Variants of a minibinder against CusF

The target is the copper binding protein CusF from Alphaproteobacteria.

Target sequence: MLRIATLLIFLATPLAAHEPGIGPNGGMRVDASPYRVELVPSGTVVNVYVTMDDESAVDTLTMTGTAILLIGGKPVRAPLAPTTPGVLSADTGVEIPADVKGAIQITGADGKTVQAKF

Starting binder sequence: MDPDDEAVDLLIEFYILTDATDSPARKLRILAEYVALVEDVARRHPEKAEIAQNFIDAMRESLGL

Modelled complex:
Amino acid sequence: MLRIATLLIFLATPLAAHEPGIGPNGGMRVDASPYRVELVPSGTVVNVYVTMDDESAVDTLTMTGTAILLIGGKPVRAPLAPTTPGVLSADTGVEIPADVKGAIQITGADGKTVQAKF
Amino acid sequence: MDPDDEAVDLLIEFYILTDATDSPARKLRILAEYVALVEDVARRHPEKAEIAQNFIDAMRESLGL
């Protein structure tokens, strides 16, 4: 009984999360442990910049993903594909607002899938 | 929770679950469940009824329906 209560207190600490904010490429950057991801719309294309939590480089060629963006009240699903090192991109075919709401799902080389919400 | 955020979360979960199975019957079961969840969002937020229908349409389209 006493040991269980101690573990619950430890699990309540909020120390490990990065706060969302403007990333180095001007987009919204959020945590998607073990990654940090930054969503940068540019015209009809969304660029997703990916690093590890410790800012080390990620080989995006080994990754797959999907963006789901709320554009004009409609969900638009577009596949994310590697474009330049550390970047996954999707062309939605429609103009993307700078403040777009949505999410991405990415799968790393290890087959693990994480989500990030913007 | 913001209803737009809730609806996007439901859509993400739907895609994850339906992508994880090749069973058409299981995909349809998941569809029925997530349609009901999105309809509940619209019931709680009637101003979002059109957006909710767009989400339901997207889920159906992803399964070829």

All structures and effects on binding here are computed, not measured.

We begin by changing the binder's aspartate 4 to leucine, where the first helix rests against target Leu70. The mutation is predicted to be tolerated. Leucine keeps that contact, and binder Ala58 meets target Pro75, but a greasier side chain here seems to add little. The starting design remains our reference, the best design so far.

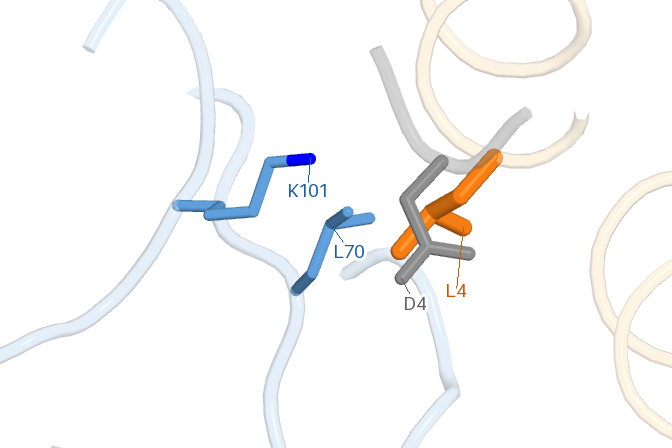
Aspartate 4 to leucine, with the old side chain in gray, the new one in orange, and target Leu70 and Lys101 in blue. Dashes in these pictures mark polar contacts in a single prediction; the text counts only contacts that most of the models share.

Next door, we change aspartate 5 to methionine. The aspartate forms a salt bridge with target Lys101. This variant is predicted to be strongly advantageous. Methionine lies against target Gly102 and Lys117, while binder Ile16 eases away from target Gln105. A long, flexible nonpolar chain probably gains more by covering this surface than the salt bridge supplied. We carry Met5 forward in the new reference.

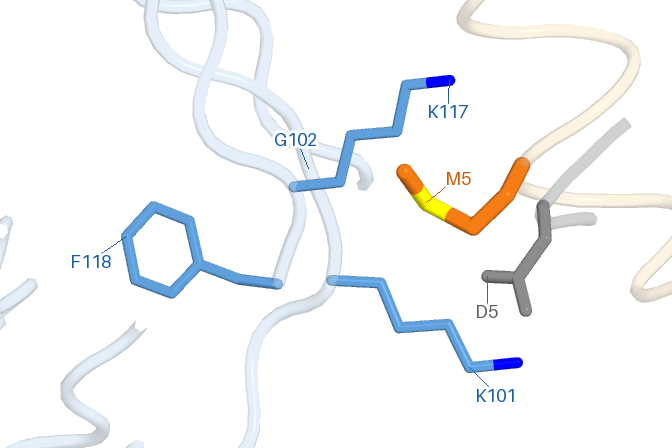
Aspartate 5 to methionine, with target Lys101, Gly102, Lys117 and Phe118.

Now take methionine 5 to isoleucine together with aspartate 9 to histidine. Met5 touches target Gly102 and Lys117, and Asp9 pairs with that lysine's charge. The prediction is that this is very damaging. Isoleucine contacts target Lys101 instead, and histidine meets Lys117 without a salt bridge. Shorter reach, lost charge or both could be responsible.

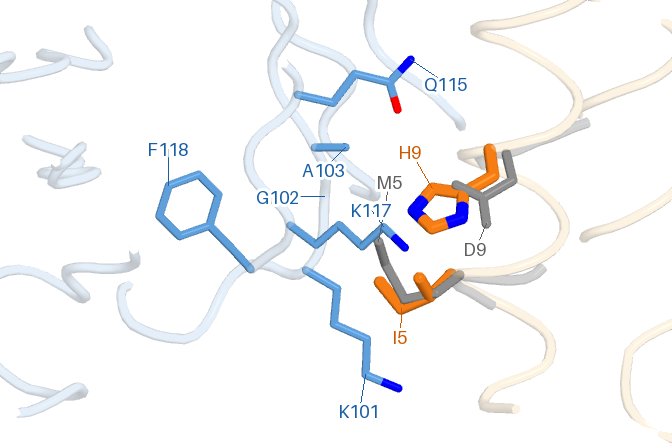
Methionine 5 to isoleucine and aspartate 9 to histidine, near target Lys101, Gly102 and Lys117.

Further along the helix, we mutate tyrosine 15 to glutamate. The ring lies against target Ile68 and Arg77. The change is predicted to be damaging. Glutamate forms a salt bridge with Arg77, but binder Asp19 loses its own, and position 15 no longer reaches Ile68. That suggests the ring's broad surface is worth more than another charge.

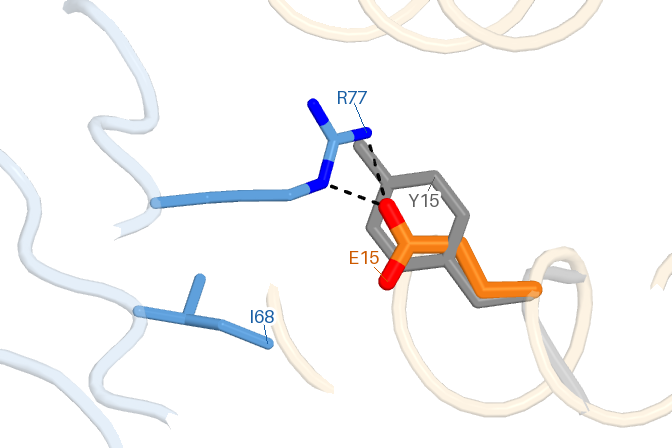
Tyrosine 15 to glutamate beside target Ile68 and Arg77, with the old binder laid onto the new pose.

We then combine aspartate 4 to glutamate with methionine 5 to glutamine. In the reference, Asp4 touches target Leu70 and pairs with Lys101, while Met5 covers target Gly102 and Lys117. Together the mutations are predicted to be highly damaging. Glu4 keeps both partners. Gln5 hydrogen bonds to the target's Gly102 backbone and touches Phe118, and binder Asp9 loses its salt bridge. A polar amide may be a poor substitute for methionine, though neither mutation is tested alone.

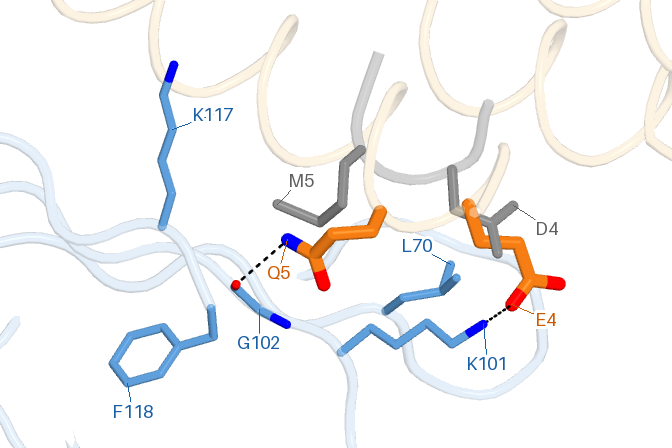
Aspartate 4 to glutamate and methionine 5 to glutamine, with target Leu70, Lys101, Gly102 and Phe118.

Consider isoleucine 12 to methionine with isoleucine 51 to threonine. Ile12 contacts target Ile68, and Ile51, on the third helix, contacts target Gly73. This pair is predicted to be neutral, so the reference stands. Met12 spreads across target Thr66, Ile68, Ala103, Ile104 and Gln105, whereas Thr51 only grazes the target. A gain and a loss may be cancelling.

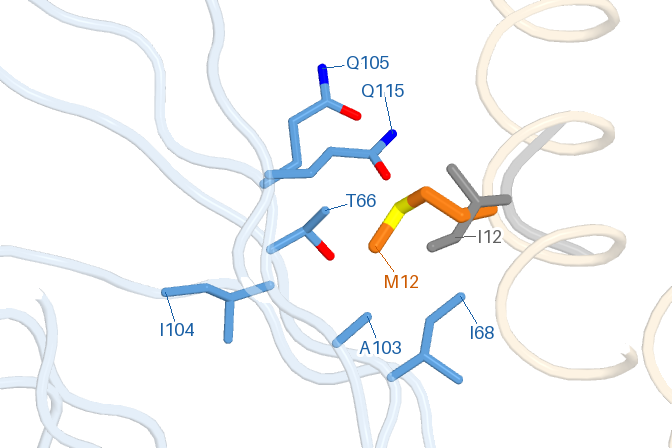
Isoleucine 12 to methionine, among target Thr66, Ile68, Ala103, Ile104 and Gln105.

What about tyrosine 15 to glutamine with isoleucine 51 to glutamine? The tyrosine covers target Ile68 and Arg77, and the isoleucine meets target Gly73. The predicted effect is severely damaging. Gln51 reaches target Leu70 as well as Gly73, but Gln15 hardly engages the ring's former partners, and binder Asp19 loses its salt bridge. Removal of the ring is a plausible contributor.

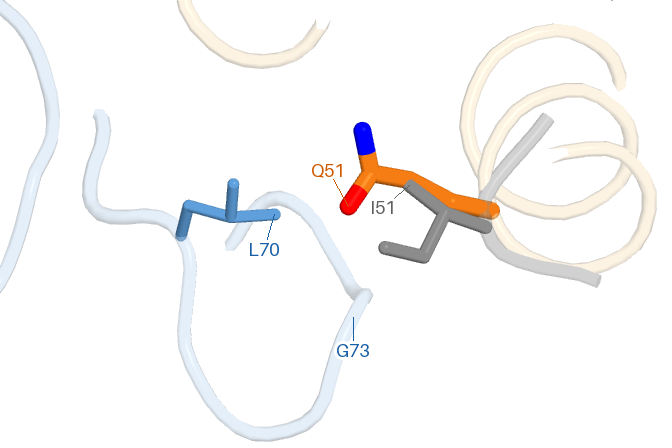
Isoleucine 51 to glutamine, beside target Leu70 and Gly73.

Another variant pairs aspartate 9 to leucine with phenylalanine 55 to valine. Asp9 bridges to target Lys117, and Phe55 reaches from the third helix to target Leu70 and Pro75. It is predicted to be strongly damaging. Leucine touches Lys117 without the charge pairing, and valine retains only Pro75. Giving up both interactions may be too much for this reference, but we cannot divide the blame.

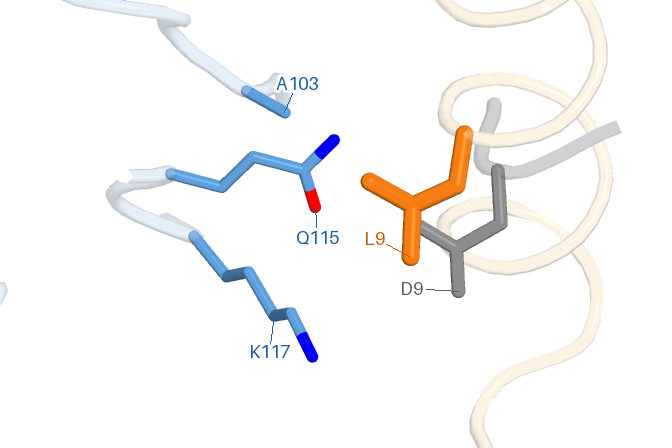
Aspartate 9 to leucine, with target Ala103, Gln115 and Lys117.

On the third helix, we change alanine 58 to arginine. The alanine only brushes target Pro75. This mutation is predicted to be very damaging. The binder can no longer be placed reliably, so there are no new contacts to interpret. A long, positive side chain may be unwelcome near target Lys74, although that is conjecture.

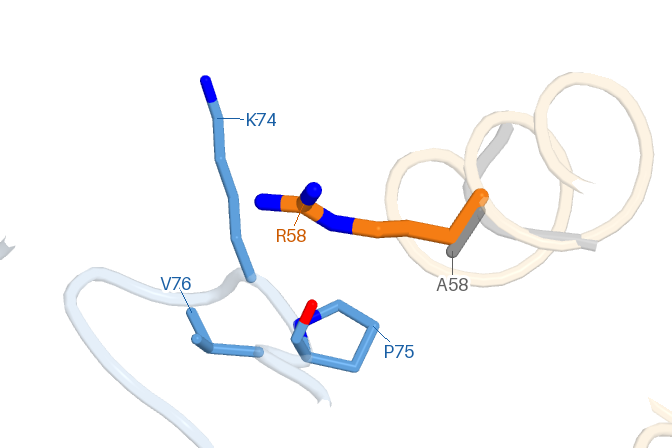
Alanine 58 to arginine, laid onto the earlier design's pose, near target Lys74, Pro75 and Val76.

We turn to aspartate 4 to tyrosine with phenylalanine 55 to methionine. Both original residues touch target Leu70; the aspartate also pairs with target Lys101, and the phenylalanine meets target Pro75. The combination is predicted to be highly damaging. Its binding geometry is uncertain, which leaves the cause open.

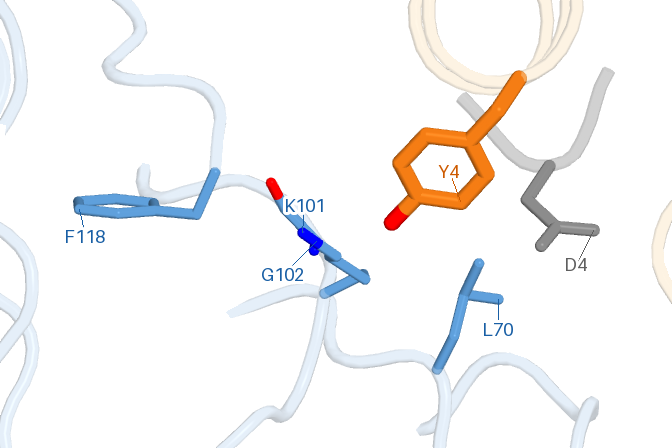
Aspartate 4 to tyrosine, with target Leu70, Lys101, Gly102 and Phe118.

Now we mutate asparagine 54 to serine. This third-helix residue hydrogen bonds to the target's Gly73 backbone and leans on Lys74. Serine is predicted to be severely damaging. Yet it retains both interactions, so the contacts do not explain the result.

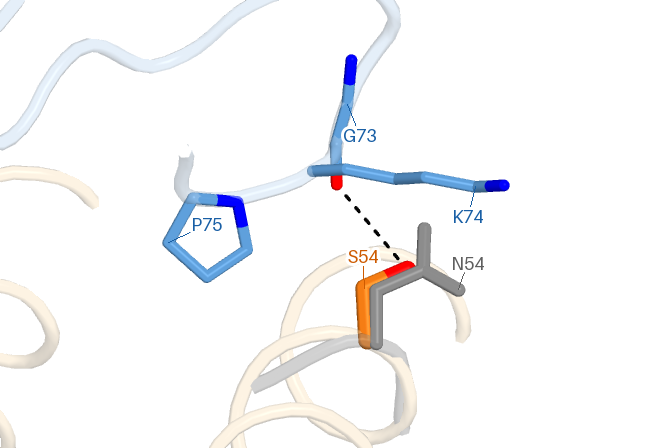
Asparagine 54 to serine, beside target Gly73, Lys74 and Pro75.

Here tyrosine 15 to glutamate returns, joined by alanine 58 to glutamate. The tyrosine rests on target Ile68 and Arg77, and the alanine skims target Pro75. The variant is predicted to be damaging. Glu15 again takes over the Arg77 salt bridge from binder Asp19, while Glu58 settles against Pro75. Since the mutation at 15 is unfavorable alone, it could account for this outcome.

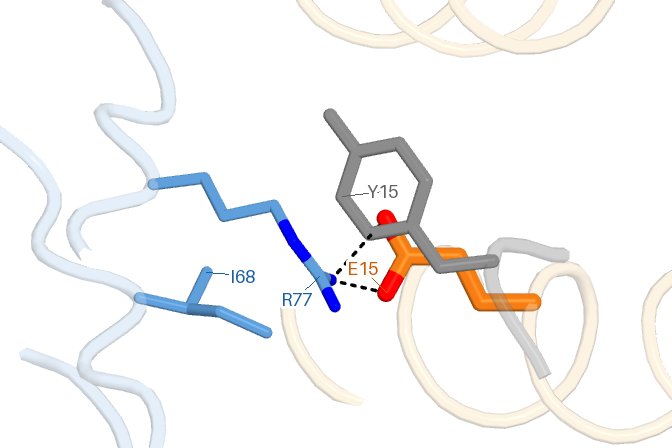
Tyrosine 15 to glutamate, with target Ile68 and Arg77.

Next come isoleucine 16 to valine and isoleucine 51 to phenylalanine. Ile16 makes marginal contact with target Gln105, and Ile51 sits against target Gly73. We get a damaging prediction. Valine remains marginal, while phenylalanine adds contact with target Leu70. The extra contact does not account for the decline, and either mutation could contribute.

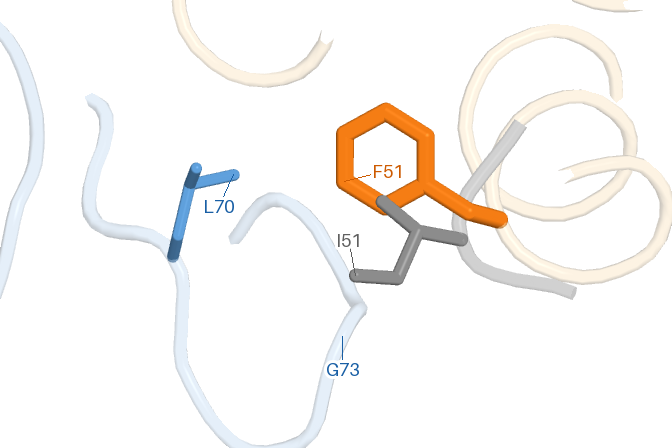
Isoleucine 51 to phenylalanine, near target Leu70 and Gly73.

Back on the first helix, we change aspartate 9 to glutamate and tyrosine 15 to arginine. Asp9 pairs with target Lys117, and Tyr15 spans target Ile68 and Arg77. This is predicted to be strongly damaging. Glu9 preserves its salt bridge, but Arg15 leaves Ile68 and puts a positive charge beside Arg77, which loses its pairing with binder Asp19. Repulsion probably compounds the loss of the ring.

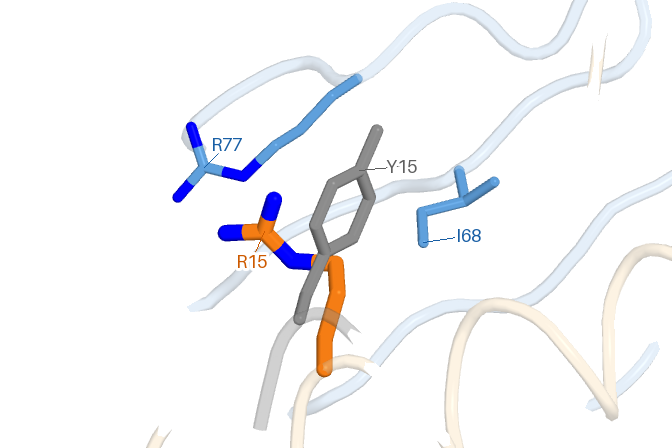
Tyrosine 15 to arginine, beside target Ile68 and Arg77.

Now take valine 8 to isoleucine with isoleucine 12 to methionine. Val8 scarcely reaches target Ile68 and Ala103, while Ile12 rests on Ile68. The pair is predicted to be advantageous. Ile8 contacts target Ile68, Lys101, Gly102 and Ala103, and Met12 extends over target Thr66, Ile68 and Ala103 through Gln105. Binder Leu11 also meets Ile68, although Met5 leaves target Gly102. Fuller nonpolar coverage of these strands is the likely benefit, and both mutations enter the reference.

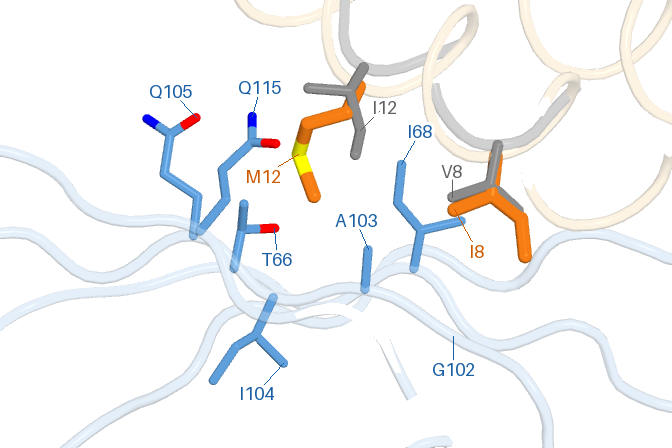
Valine 8 to isoleucine and isoleucine 12 to methionine, with target Thr66, Ile68, Gly102, Ala103 and Gln105.

We next change aspartate 19 to asparagine. The aspartate forms a salt bridge with target Arg77. The mutation is predicted to be tolerated, and the reference keeps Asp19. Asparagine has only a glancing contact with the arginine, suggesting that this salt bridge contributes little.

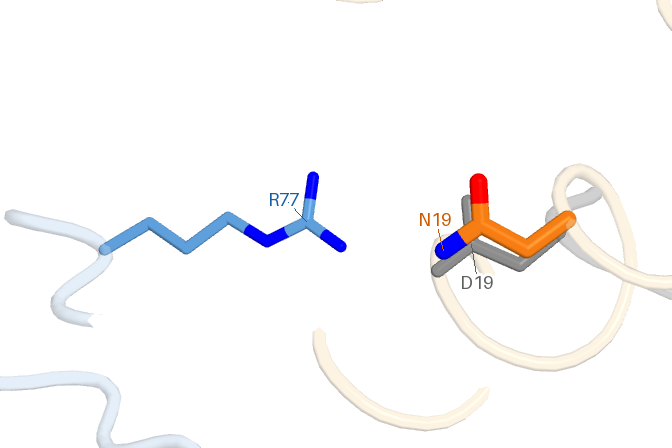
Aspartate 19 to asparagine, beside target Arg77.

Then we combine aspartate 9 to leucine with isoleucine 16 to asparagine. Asp9 lies against target Lys117 in a salt bridge, and Ile16 now touches target Gln105. The predicted effect is advantageous. Leu9 contacts target Gln115 and Lys117, Asn16 hydrogen bonds to Gln105, and binder Met12 trades target Thr66 for Gln115. Together, the packing and hydrogen bond appear to outweigh the lost charge pair. Both mutations join the reference.

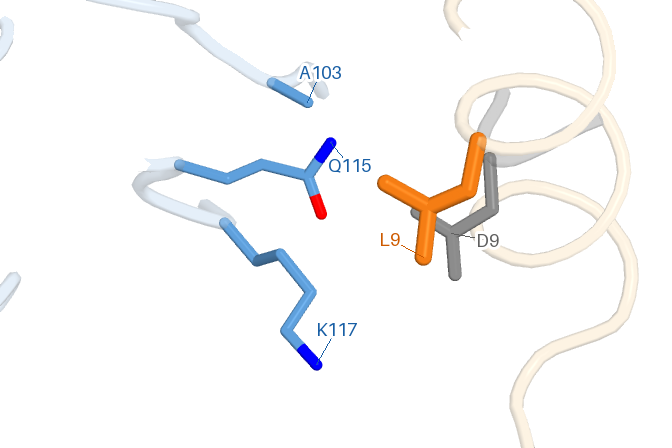
Aspartate 9 to leucine, near target Ala103, Gln115 and Lys117.

Consider glutamate 33 to arginine with phenylalanine 55 to valine. Glu33, on the second helix, has no persistent target contact, while Phe55 touches target Leu70 and Pro75. The variant is predicted to be tolerated, leaving the reference unchanged. Arg33 stays out of the interface, and Val55 keeps only Pro75. Binder Ile8 and Ile51 now reach Leu70, perhaps compensating for the missing ring.

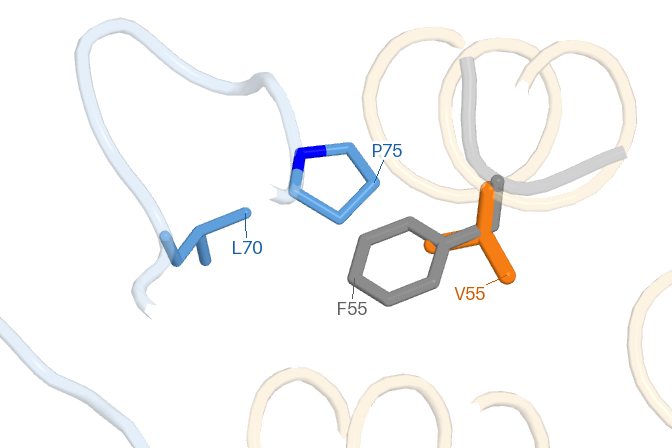
Phenylalanine 55 to valine, with target Leu70 and Pro75.

The best design overall therefore carries Met5, Ile8, Leu9, Met12 and Asn16. Relative to the start, this set is predicted to be strongly advantageous, and its interface is modelled with confidence.

Final binder sequence: MDPDMEAILLLMEFYNLTDATDSPARKLRILAEYVALVEDVARRHPEKAEIAQNFIDAMRESLGL

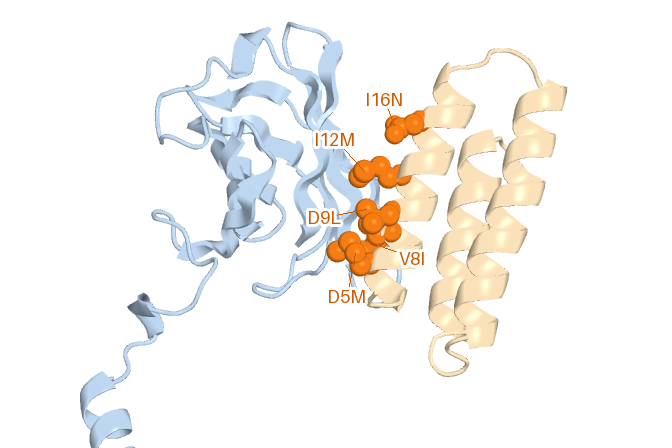
The whole final complex, with the target pale blue, the binder pale orange, and side chains that differ from the start as orange spheres.

So what does CusF want from a binder? The predictions favor a first helix that lays nonpolar side chains across the target's strands. The clearest case is methionine at binder position 5, against target Lys117. Isoleucine at 8 and methionine at 12 are favored as a pair over target Ile68 and Ala103. So are leucine at 9 and asparagine at 16, the latter offering a hydrogen bond to target Gln105. The predictions also favor keeping binder Tyr15 over target Ile68 and Arg77, and binder Asn54 beside target Gly73. Binder Leu11, Ile51 and Phe55 complete the surface around target Leu70, Gly73 and Pro75, although the ring at 55 is dispensable in one setting.

The binder's charges at 4 and 19 can each be removed at little predicted cost. What the predictions discourage is glutamate at 15, serine at 54 and arginine at 58 and, less certainly because the mutations come in pairs, other replacements for Tyr15 or Met5. Leucine at 9 appears in both a damaging and an advantageous variant, so each side chain has to be judged with the mutations that accompany it.